Q: The target is an Amphi-Trp domain-containing protein from a SAR202 cluster bacterium: MNTSDSNEKSKVDSEFQKYSLVGSPFKDQLKELDRLIEKTKSGTNIQIETDQENLIAIAPMKAMQGKLKCSISKSETNNWLLKLKIN

The starting binder is a nanobody: EVQLQASGGGFVQPGGSLRLSCAASGATLSRYTAGWFRQAPGKEREFVSAISSGRRPFHYYADSVKGRFTISRDNSKNTVYLQMNSLRAEDTATYYCAWVLIRIGAEPLDYWGQGTQVTVSS

Co-folded model of the target and the binder:
Amino acid sequence: MNTSDSNEKSKVDSEFQKYSLVGSPFKDQLKELDRLIEKTKSGTNIQIETDQENLIAIAPMKAMQGKLKCSISKSETNNWLLKLKIN
Amino acid sequence: EVQLQASGGGFVQPGGSLRLSCAASGATLSRYTAGWFRQAPGKEREFVSAISSGRRPFHYYADSVKGRFTISRDNSKNTVYLQMNSLRAEDTATYYCAWVLIRIGAEPLDYWGQGTQVTVSS
């Protein structure tokens, strides 16, 4: 048993701020993607749920422009999840 | 090893046209999203255009090039193209192609070509 107190600050908050674009028109989702990419560049990890396959098709290219990492998965609601973070 | 070769750049006067090509070797890229970026000296690299995979691909353009540039792909030649019309001095840059494989549950795989220079000047 080790109650070391030296590691309590090492728990990095790697949680993503979560946004859902489901149901919004594609043009509005594109605008919001651009805004969230800028927010990610400021240091916030961002998760986006979308129902638009075309958003998923282009989001990696837009993330590369911002030198961000991204990953894509399916959500629990069978939509798409796009995760963005700083490299 | 996937290697991408961008070509078709050159010197052109304002109002002129150029067609860029980006051919790939070492992989079949029919399932990849392809795109073009550009970088002028002293500036950050900027997105120009992208085209998704599939039979009815989605075409996407930066606002600064809409109506003047057209992206296309020929999967049988493993090549993406950028037709650039009505060129302006501000289009002067090194143009880079990129191919991205979207993978569910994993990070995308991306590949970059060497640049091709486009110079628009009187």
């Amino acid at each position: 048993m080790n109650t070391s107190d030296s590691n309590e600050k090492s728990k990095v908050d790697s949680e993503f701020q979560k946004y859902s674009l489901v149901g919004s028109p594609f043009k509005d989702q594109l605008k919001e993607l651009d805004r969230l990419i800028e927010k990610t560049k400021s240091g916030t990890n961002i998760q986006i749920e979308t129902d638009q396959e075309n958003l998923i098709a282009i989001a990696p290219m837009k993330a590369m422009q911002g030198k961000l990492k991204c990953s894509i998965s399916k959500s629990e609601t069978n939509n798409w999840l796009l995760k963005l973070k700083i490299n | 090893e996937v290697q991408l070769q961008a070509s078709g750049g050159g010197f052109v006067q304002p109002g002129g046209s150029l067609r860029l090509s980006c051919a790939a070797s070492g992989a079949t890229l029919s399932r990849y999203t392809a795109g073009w970026f550009r970088q002028a000296p002293g500036k950050e690299r900027e997105f120009v255009s992208a085209i998704s995979s599939g039979r009815r691909p989605f075409h996407y353009y930066a606002d600064s090039v809409k109506g003047r540039f057209t992206i296309s792909r020929d999967n049988s030649k493993n090549t993406v193209y950028l037709q650039m019309n009505s060129l302006r001095a501000e289009d002067t840059a090194t143009y880079y192609c990129a191919w991205v494989l979207i993978r569910i549950g994993a990070e995308p795989l991306d590949y970059w070509g060497q640049g091709t220079q486009v110079t628009v000047s009187s």

Where do they meet?

A: The binder's framework, CDR1 and CDR2 rest against helical parts of the target, including its N54, I58, M61 and M64. CDR3 reaches from that surface to the target's strand residues C70, I72 and W80. Numbering runs sequentially along each chain, with no antibody scheme. All structures and binding outcomes here are computed predictions, not measurements.

Q: The starting design is the incumbent, the one to beat. What does D110A do?

A: In CDR3, D110 lies against the target's M64. Computed binding goes down sharply, and the substitution is dropped. The variant cannot be placed reliably on the target, so contacts offer no explanation.

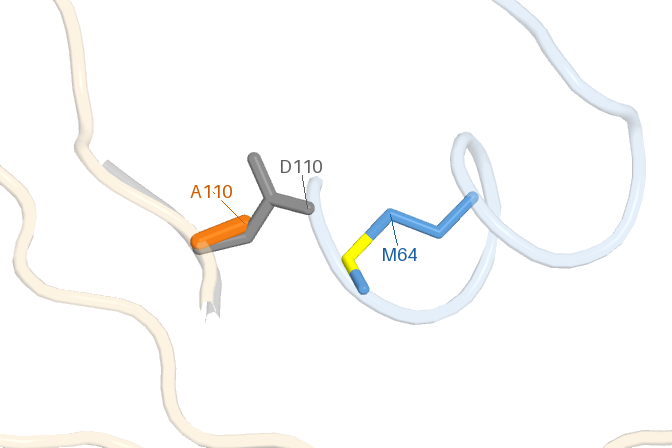
D110A is laid onto the earlier pose beside target M64, with the old side chain gray, the new one orange and the target blue. Here and below, any dashes link polar atoms that lie close in one sampled model; a bond that most other predictions lack is treated as absent in the text.

Q: What about F58Y, in CDR2?

A: The phenylalanine touches the target's F26, N54 and I58. Predicted affinity is about the same, so the incumbent stays. Tyrosine keeps F26 and N54 but loses I58, suggesting that either ring serves here.

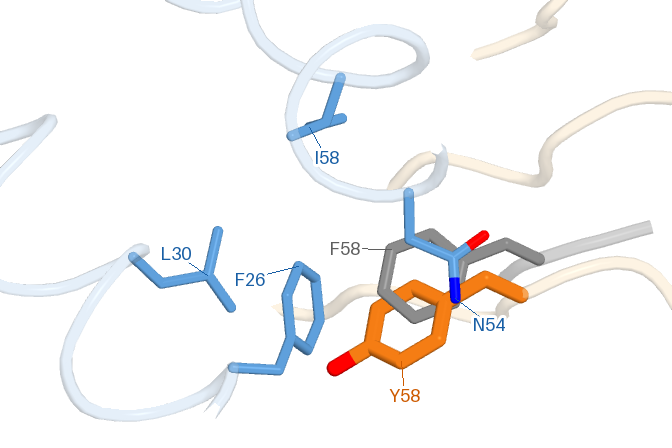
F58Y is shown with target F26, L30, N54 and I58.

Q: And A106D?

A: This CDR3 alanine only grazes the target's S71 and I72. Computed binding holds steady, and alanine stays. Aspartate is just as peripheral, which may be why its charge is tolerated. Binder R45 gains a hydrogen bond to the target's M64 backbone, without evident benefit.

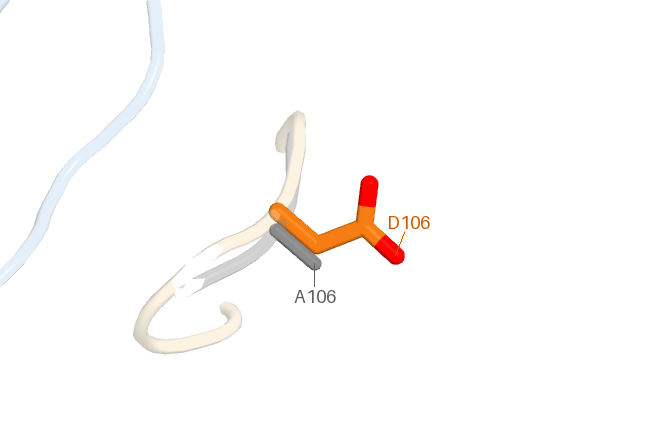
A106D is shown with no target residue near enough to draw.

Q: What happens with G35V?

A: G35, in CDR1, brushes the target's M61. The variant is expected to be a weaker binder and is set aside. Valine packs against M61, but binder T33 loses that same contact and binder F47 loses target Q65. The added bulk may disturb how the helix sits.

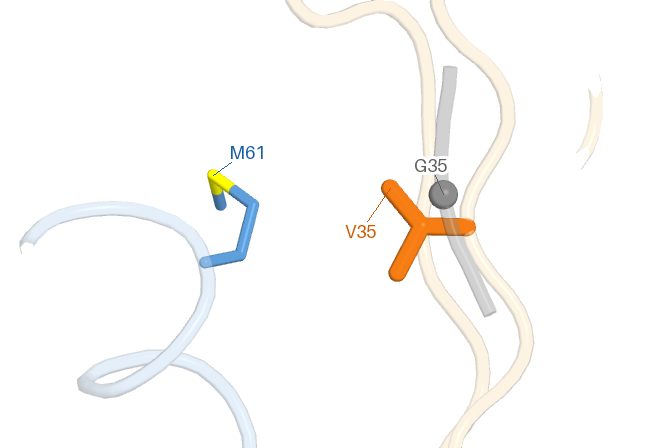
G35V appears beside target M61.

Q: How do I104P, E107Y and P108V fare together?

A: In CDR3, I104 touches the target's W80, E107 skims its K69 and C70, and P108 rests on its P60 and C70. Predicted affinity is essentially unchanged, and none is kept. P104 gives up W80, Y107 spreads over target K69, C70, S71 and K85, and V108 forms a backbone hydrogen bond with C70. Gains and losses may cancel.

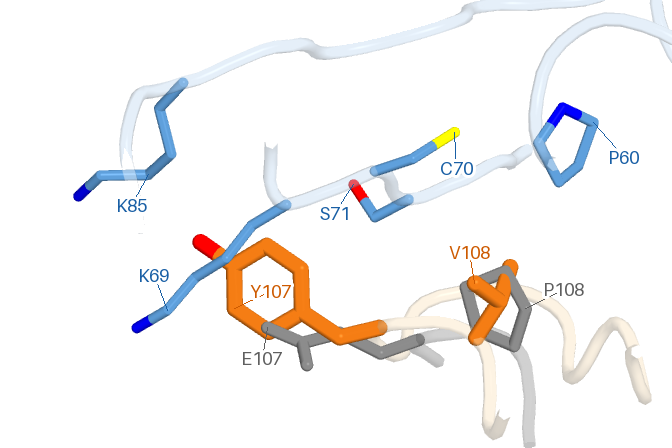
E107Y and P108V are drawn with target P60, K69, C70, S71 and K85.

Q: What does I102F do?

A: This CDR3 isoleucine sits between helix and strand, among the target's I56, A57, P60 and I72. Predicted affinity decreases, so isoleucine stays. The ring reaches target W80 but leaves P60, suggesting that shape matters as well as hydrophobicity.

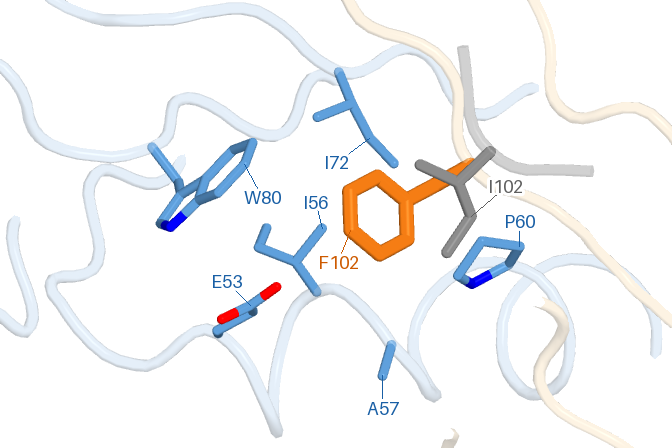
I102F is shown among target E53, I56, A57, P60, I72 and W80.

Q: And F58I with I102M?

A: F58 covers the target's F26, N54 and I58, while I102 fills that hydrophobic junction. Computed binding goes down, and both are discarded. Isoleucine at 58 retains only N54, and methionine trades target I56 and A57 for C70 and S71. Both give up helical contacts, so either could be responsible.

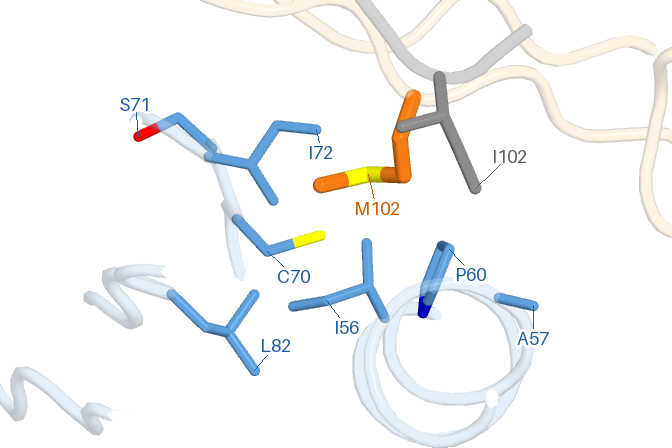
I102M appears with target I56, A57, P60, C70, S71, I72 and L82.

Q: What comes of E107Q?

A: The glutamate makes only glancing contact with the target's K69 and C70. Predicted affinity stays level, and the incumbent stands. Glutamine sits just as loosely, so the charge seems to matter little in this design.

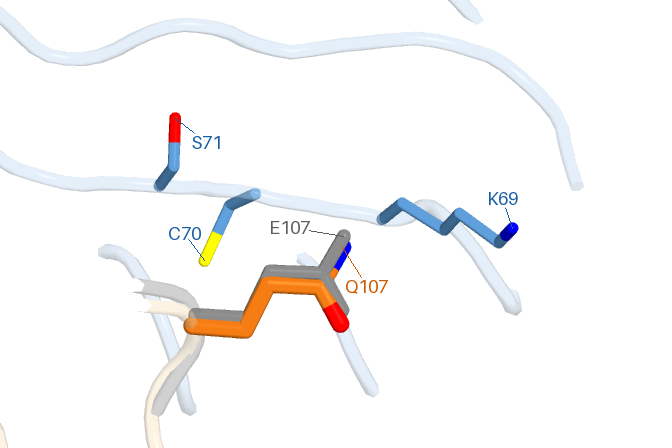
E107Q is drawn near target K69, C70 and S71.

Q: What about P108S?

A: The proline rests on the target's P60 and C70. Predicted affinity increases, making this the new incumbent. Serine forms a backbone-to-backbone hydrogen bond with C70. Proline has no amide hydrogen to donate, so replacing it plausibly helps CDR3 pair with the target strand. Valine makes this bond too, though its companion substitutions may mask any benefit. Among other shifts, binder A98 gains target M61 and M64, while binder I102 loses target I72.

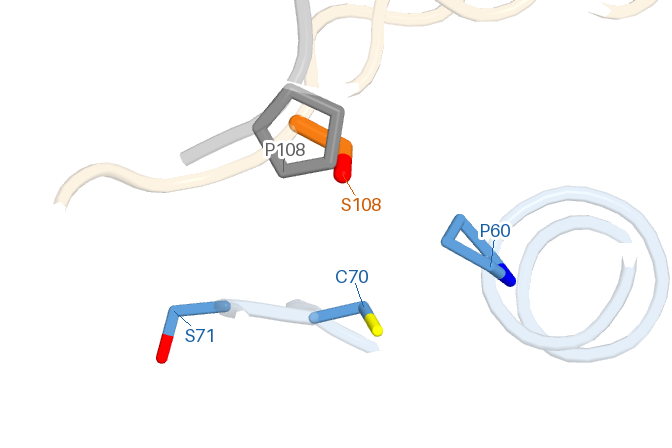
P108S is shown with target P60, C70 and S71.

Q: The next step combines G35W, F58N and W99S. What follows?

A: G35 brushes the target's M61, F58 covers its F26, N54 and I58, and W99 in CDR3 grazes its M61 and M64. Predicted affinity is far lower, and none carries forward. The binder adopts a different pose, with W35 against target A57, P60 and I72, N58 hydrogen-bonded to target N54, and S99 making no lasting contact. Tryptophan may be too large for the original fit, though this step cannot isolate it.

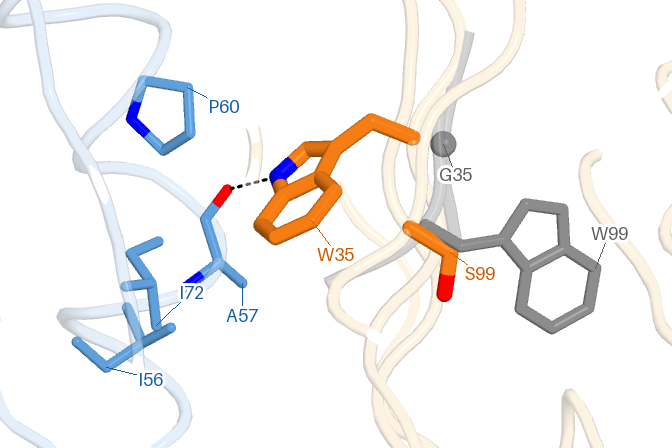
G35W and W99S appear with target I56, A57, P60 and I72, the old binder laid onto the new pose.

Q: How about S52L, I104M and D110L?

A: S52 in CDR2 skims the target's A57, I104 touches its W80, and D110 its M64. Computed binding goes down steeply, leaving the incumbent in place. The new side chains all pack against those partners, and M104 adds target I72, S73 and K74. However, binder T33 and A98 lose target M61, and F58 loses target I58. Local gains may come at the cost of the wider fit.

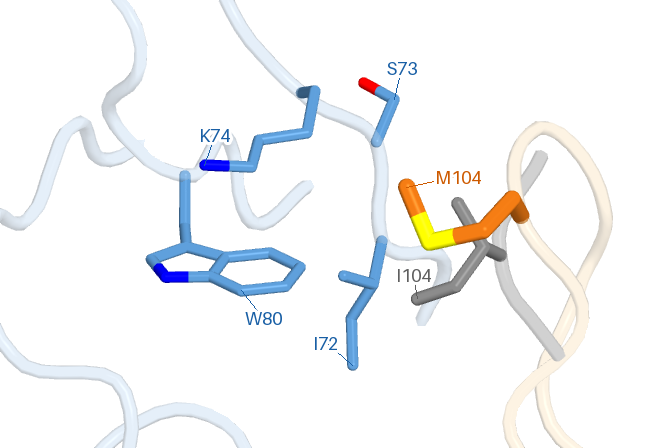
I104M is drawn with target I72, S73, K74 and W80.

Q: What does A34S do?

A: This CDR1 alanine has only faint contact with the target's M61. Predicted affinity hardly moves, and the substitution is not adopted. Serine is equally marginal, so either small residue seems acceptable.

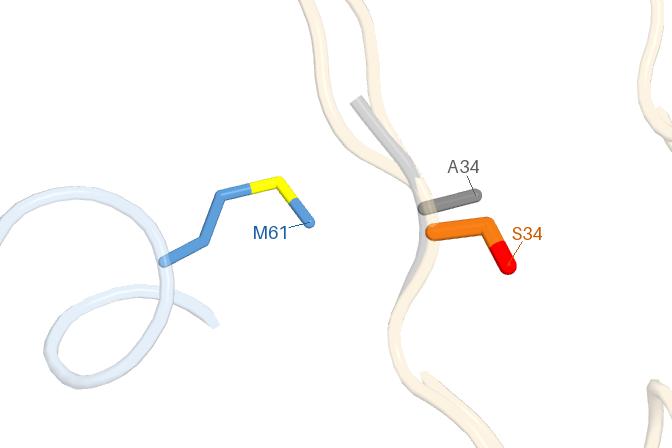
A34S is shown beside target M61.

Q: And A34S together with L29A and D110G?

A: L29 in CDR1 has no stable contact, A34 grazes the target's M61, and D110 lies on its M64. Computed binding goes up, and all three enter the incumbent. Contacts at 29 and 34 are as before. G110 scarcely reaches M64, but binder V100 now packs there, and S108 meets target P60. Glycine's flexibility might let CDR3 settle in a way that alanine and leucine do not, although no single substitution can take the credit.

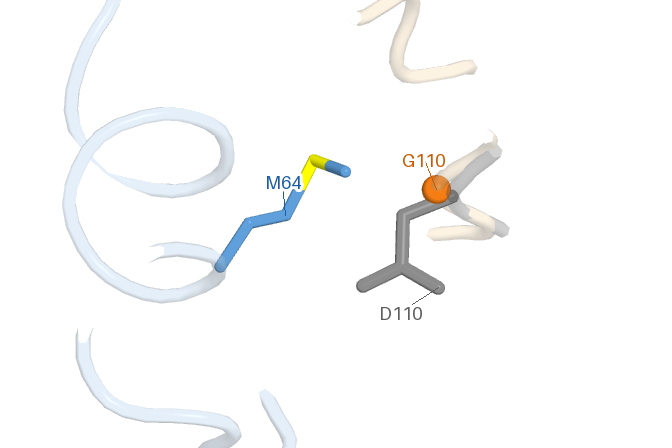
D110G appears next to target M64.

Q: What happens with V100L and G105Y?

A: In CDR3, V100 sits on the target's P60, M61 and M64, and G105 shares a backbone hydrogen bond with its I72. The result is expected to be a much weaker binder and is dropped. Those contacts survive, and Y105 adds target S73 and K74. Yet binder S108 loses P60 and its backbone pairing with target C70, and E107 loses its packing on target K69. Bulk at either position may pull the loop out of alignment.

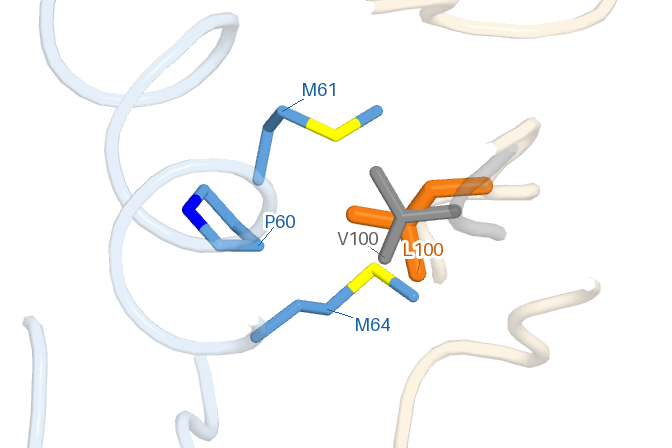
V100L is shown against target P60, M61 and M64.

Q: What about S34W, A106F and S108M?

A: S34 lightly touches the target's M61, and A106 its C70, S71 and I72. S108 rests on target P60 and hydrogen-bonds to C70 through both backbone and side chain. Predicted affinity is lower, so the incumbent remains. Both new rings stay peripheral. Methionine adds target A63 and M64 but cannot make serine's side-chain bond, which is one possible cause.

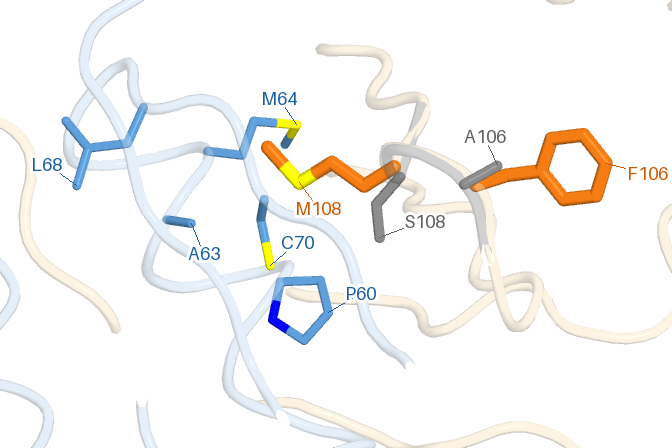
S108M and A106F are drawn with target P60, A63, M64, L68 and C70.

Q: And E107K with S108F?

A: E107 lies against the target's K69, while S108 holds its P60 and C70. Predicted affinity decreases greatly, and neither is kept. K107 loses steady contact, perhaps repelled by K69. F108 packs against target P60, M64 and C70 but makes neither hydrogen bond to C70. Either substitution could contribute.

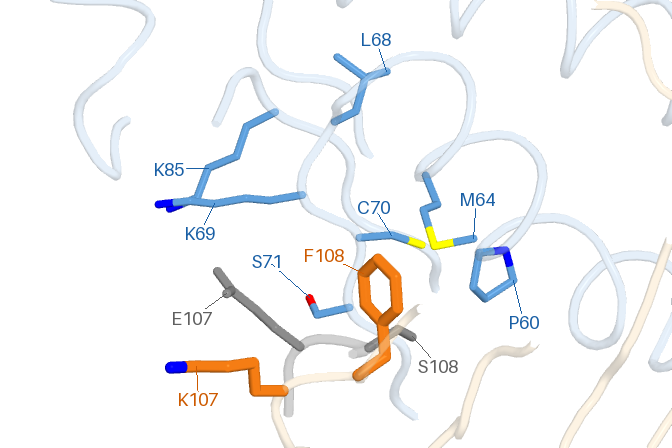
S108F and E107K appear with target P60, M64, L68, K69, C70, S71 and K85.

Q: How do F58Y and V100T fare?

A: F58 touches the target's F26, N54 and I58, and V100 its P60, M61 and M64. Predicted affinity is higher, and the pair joins the incumbent. Y58 packs against target E53 and N54 and hydrogen-bonds to E53, while binder Y60 gains a bond to the N54 backbone. Threonine, shaped much like valine, keeps the same partners. The new polar contacts may help, but F58Y alone is neutral in the starting design, so V100T or the intervening substitutions probably matter.

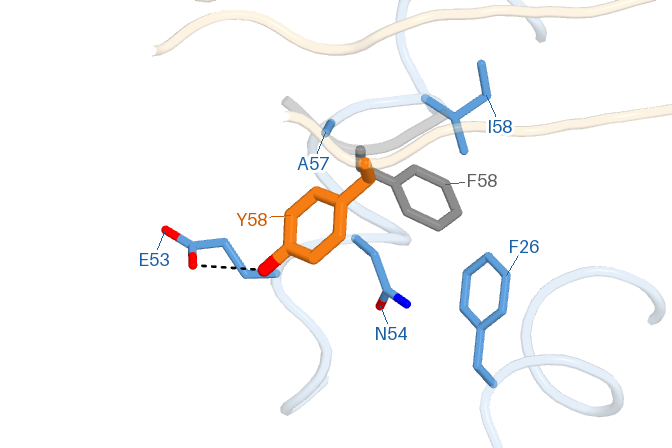
F58Y is shown with target F26, E53, N54, A57 and I58.

Q: What do Y58N and G105F do?

A: Y58 engages the target's E53 and N54, and G105 pairs with its I72 backbone. Computed binding goes down a long way, and both are rejected. N58 bonds to N54 but loses E53 and the ring's packing. F105 keeps the I72 bond and adds target S73, while binder I102 loses target P60 and S108 loses its side-chain bond to C70. The missing ring and a crowded loop are both plausible causes.

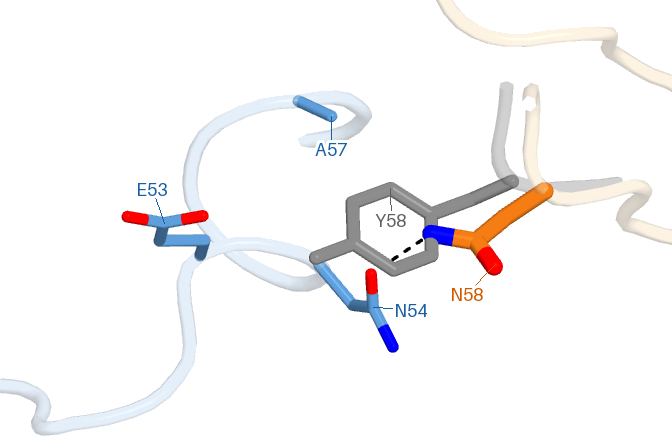
Y58N is drawn with target E53, N54 and A57.

Q: Which design is best overall?

A: The incumbent carrying L29A, A34S, F58Y, V100T, P108S and D110G. It is expected to be a much stronger binder than the start, and its interface is predicted with confidence.

Its sequence is: EVQLQASGGGFVQPGGSLRLSCAASGATASRYTSGWFRQAPGKEREFVSAISSGRRPYHYYADSVKGRFTISRDNSKNTVYLQMNSLRAEDTATYYCAWTLIRIGAESLGYWGQGTQVTVSS

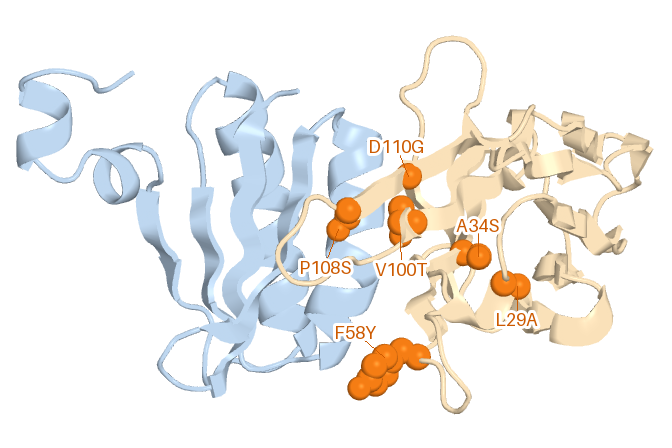
The whole final complex shows the target in pale blue, the binder in pale orange and the side chains that differ from the start as orange spheres.

Q: So what does this target want from a binder?

A: The predictions favor a CDR3 that pairs with the target's strand, through G105 to target I72 and S108 to target C70. Serine at 108 has the clearest support, offering both a backbone donor and a small hydroxyl side chain. Isoleucine at 102 suits the hydrophobic junction, while I104 covers target W80 and E107 meets target K69.

On the helical surface, they favor an aromatic residue at binder position 58, beside Y60, and a compact, branched one at 100, over target P60, M61 and M64. Binder T33, F37, R45, F47 and W112 also hold this surface, though no step varies them. Glycine is favored at 35 and, on combined substitutions only, at 110.

The predictions argue against bulk at binder position 35, phenylalanine at 102 and alanine at 110. Less directly, they disfavor large side chains at 100, 105 and 108, lysine at 107 and losing the ring at 58. Extra contact seems to be worth little when it disturbs the strand pairing or the fit around the target's M61.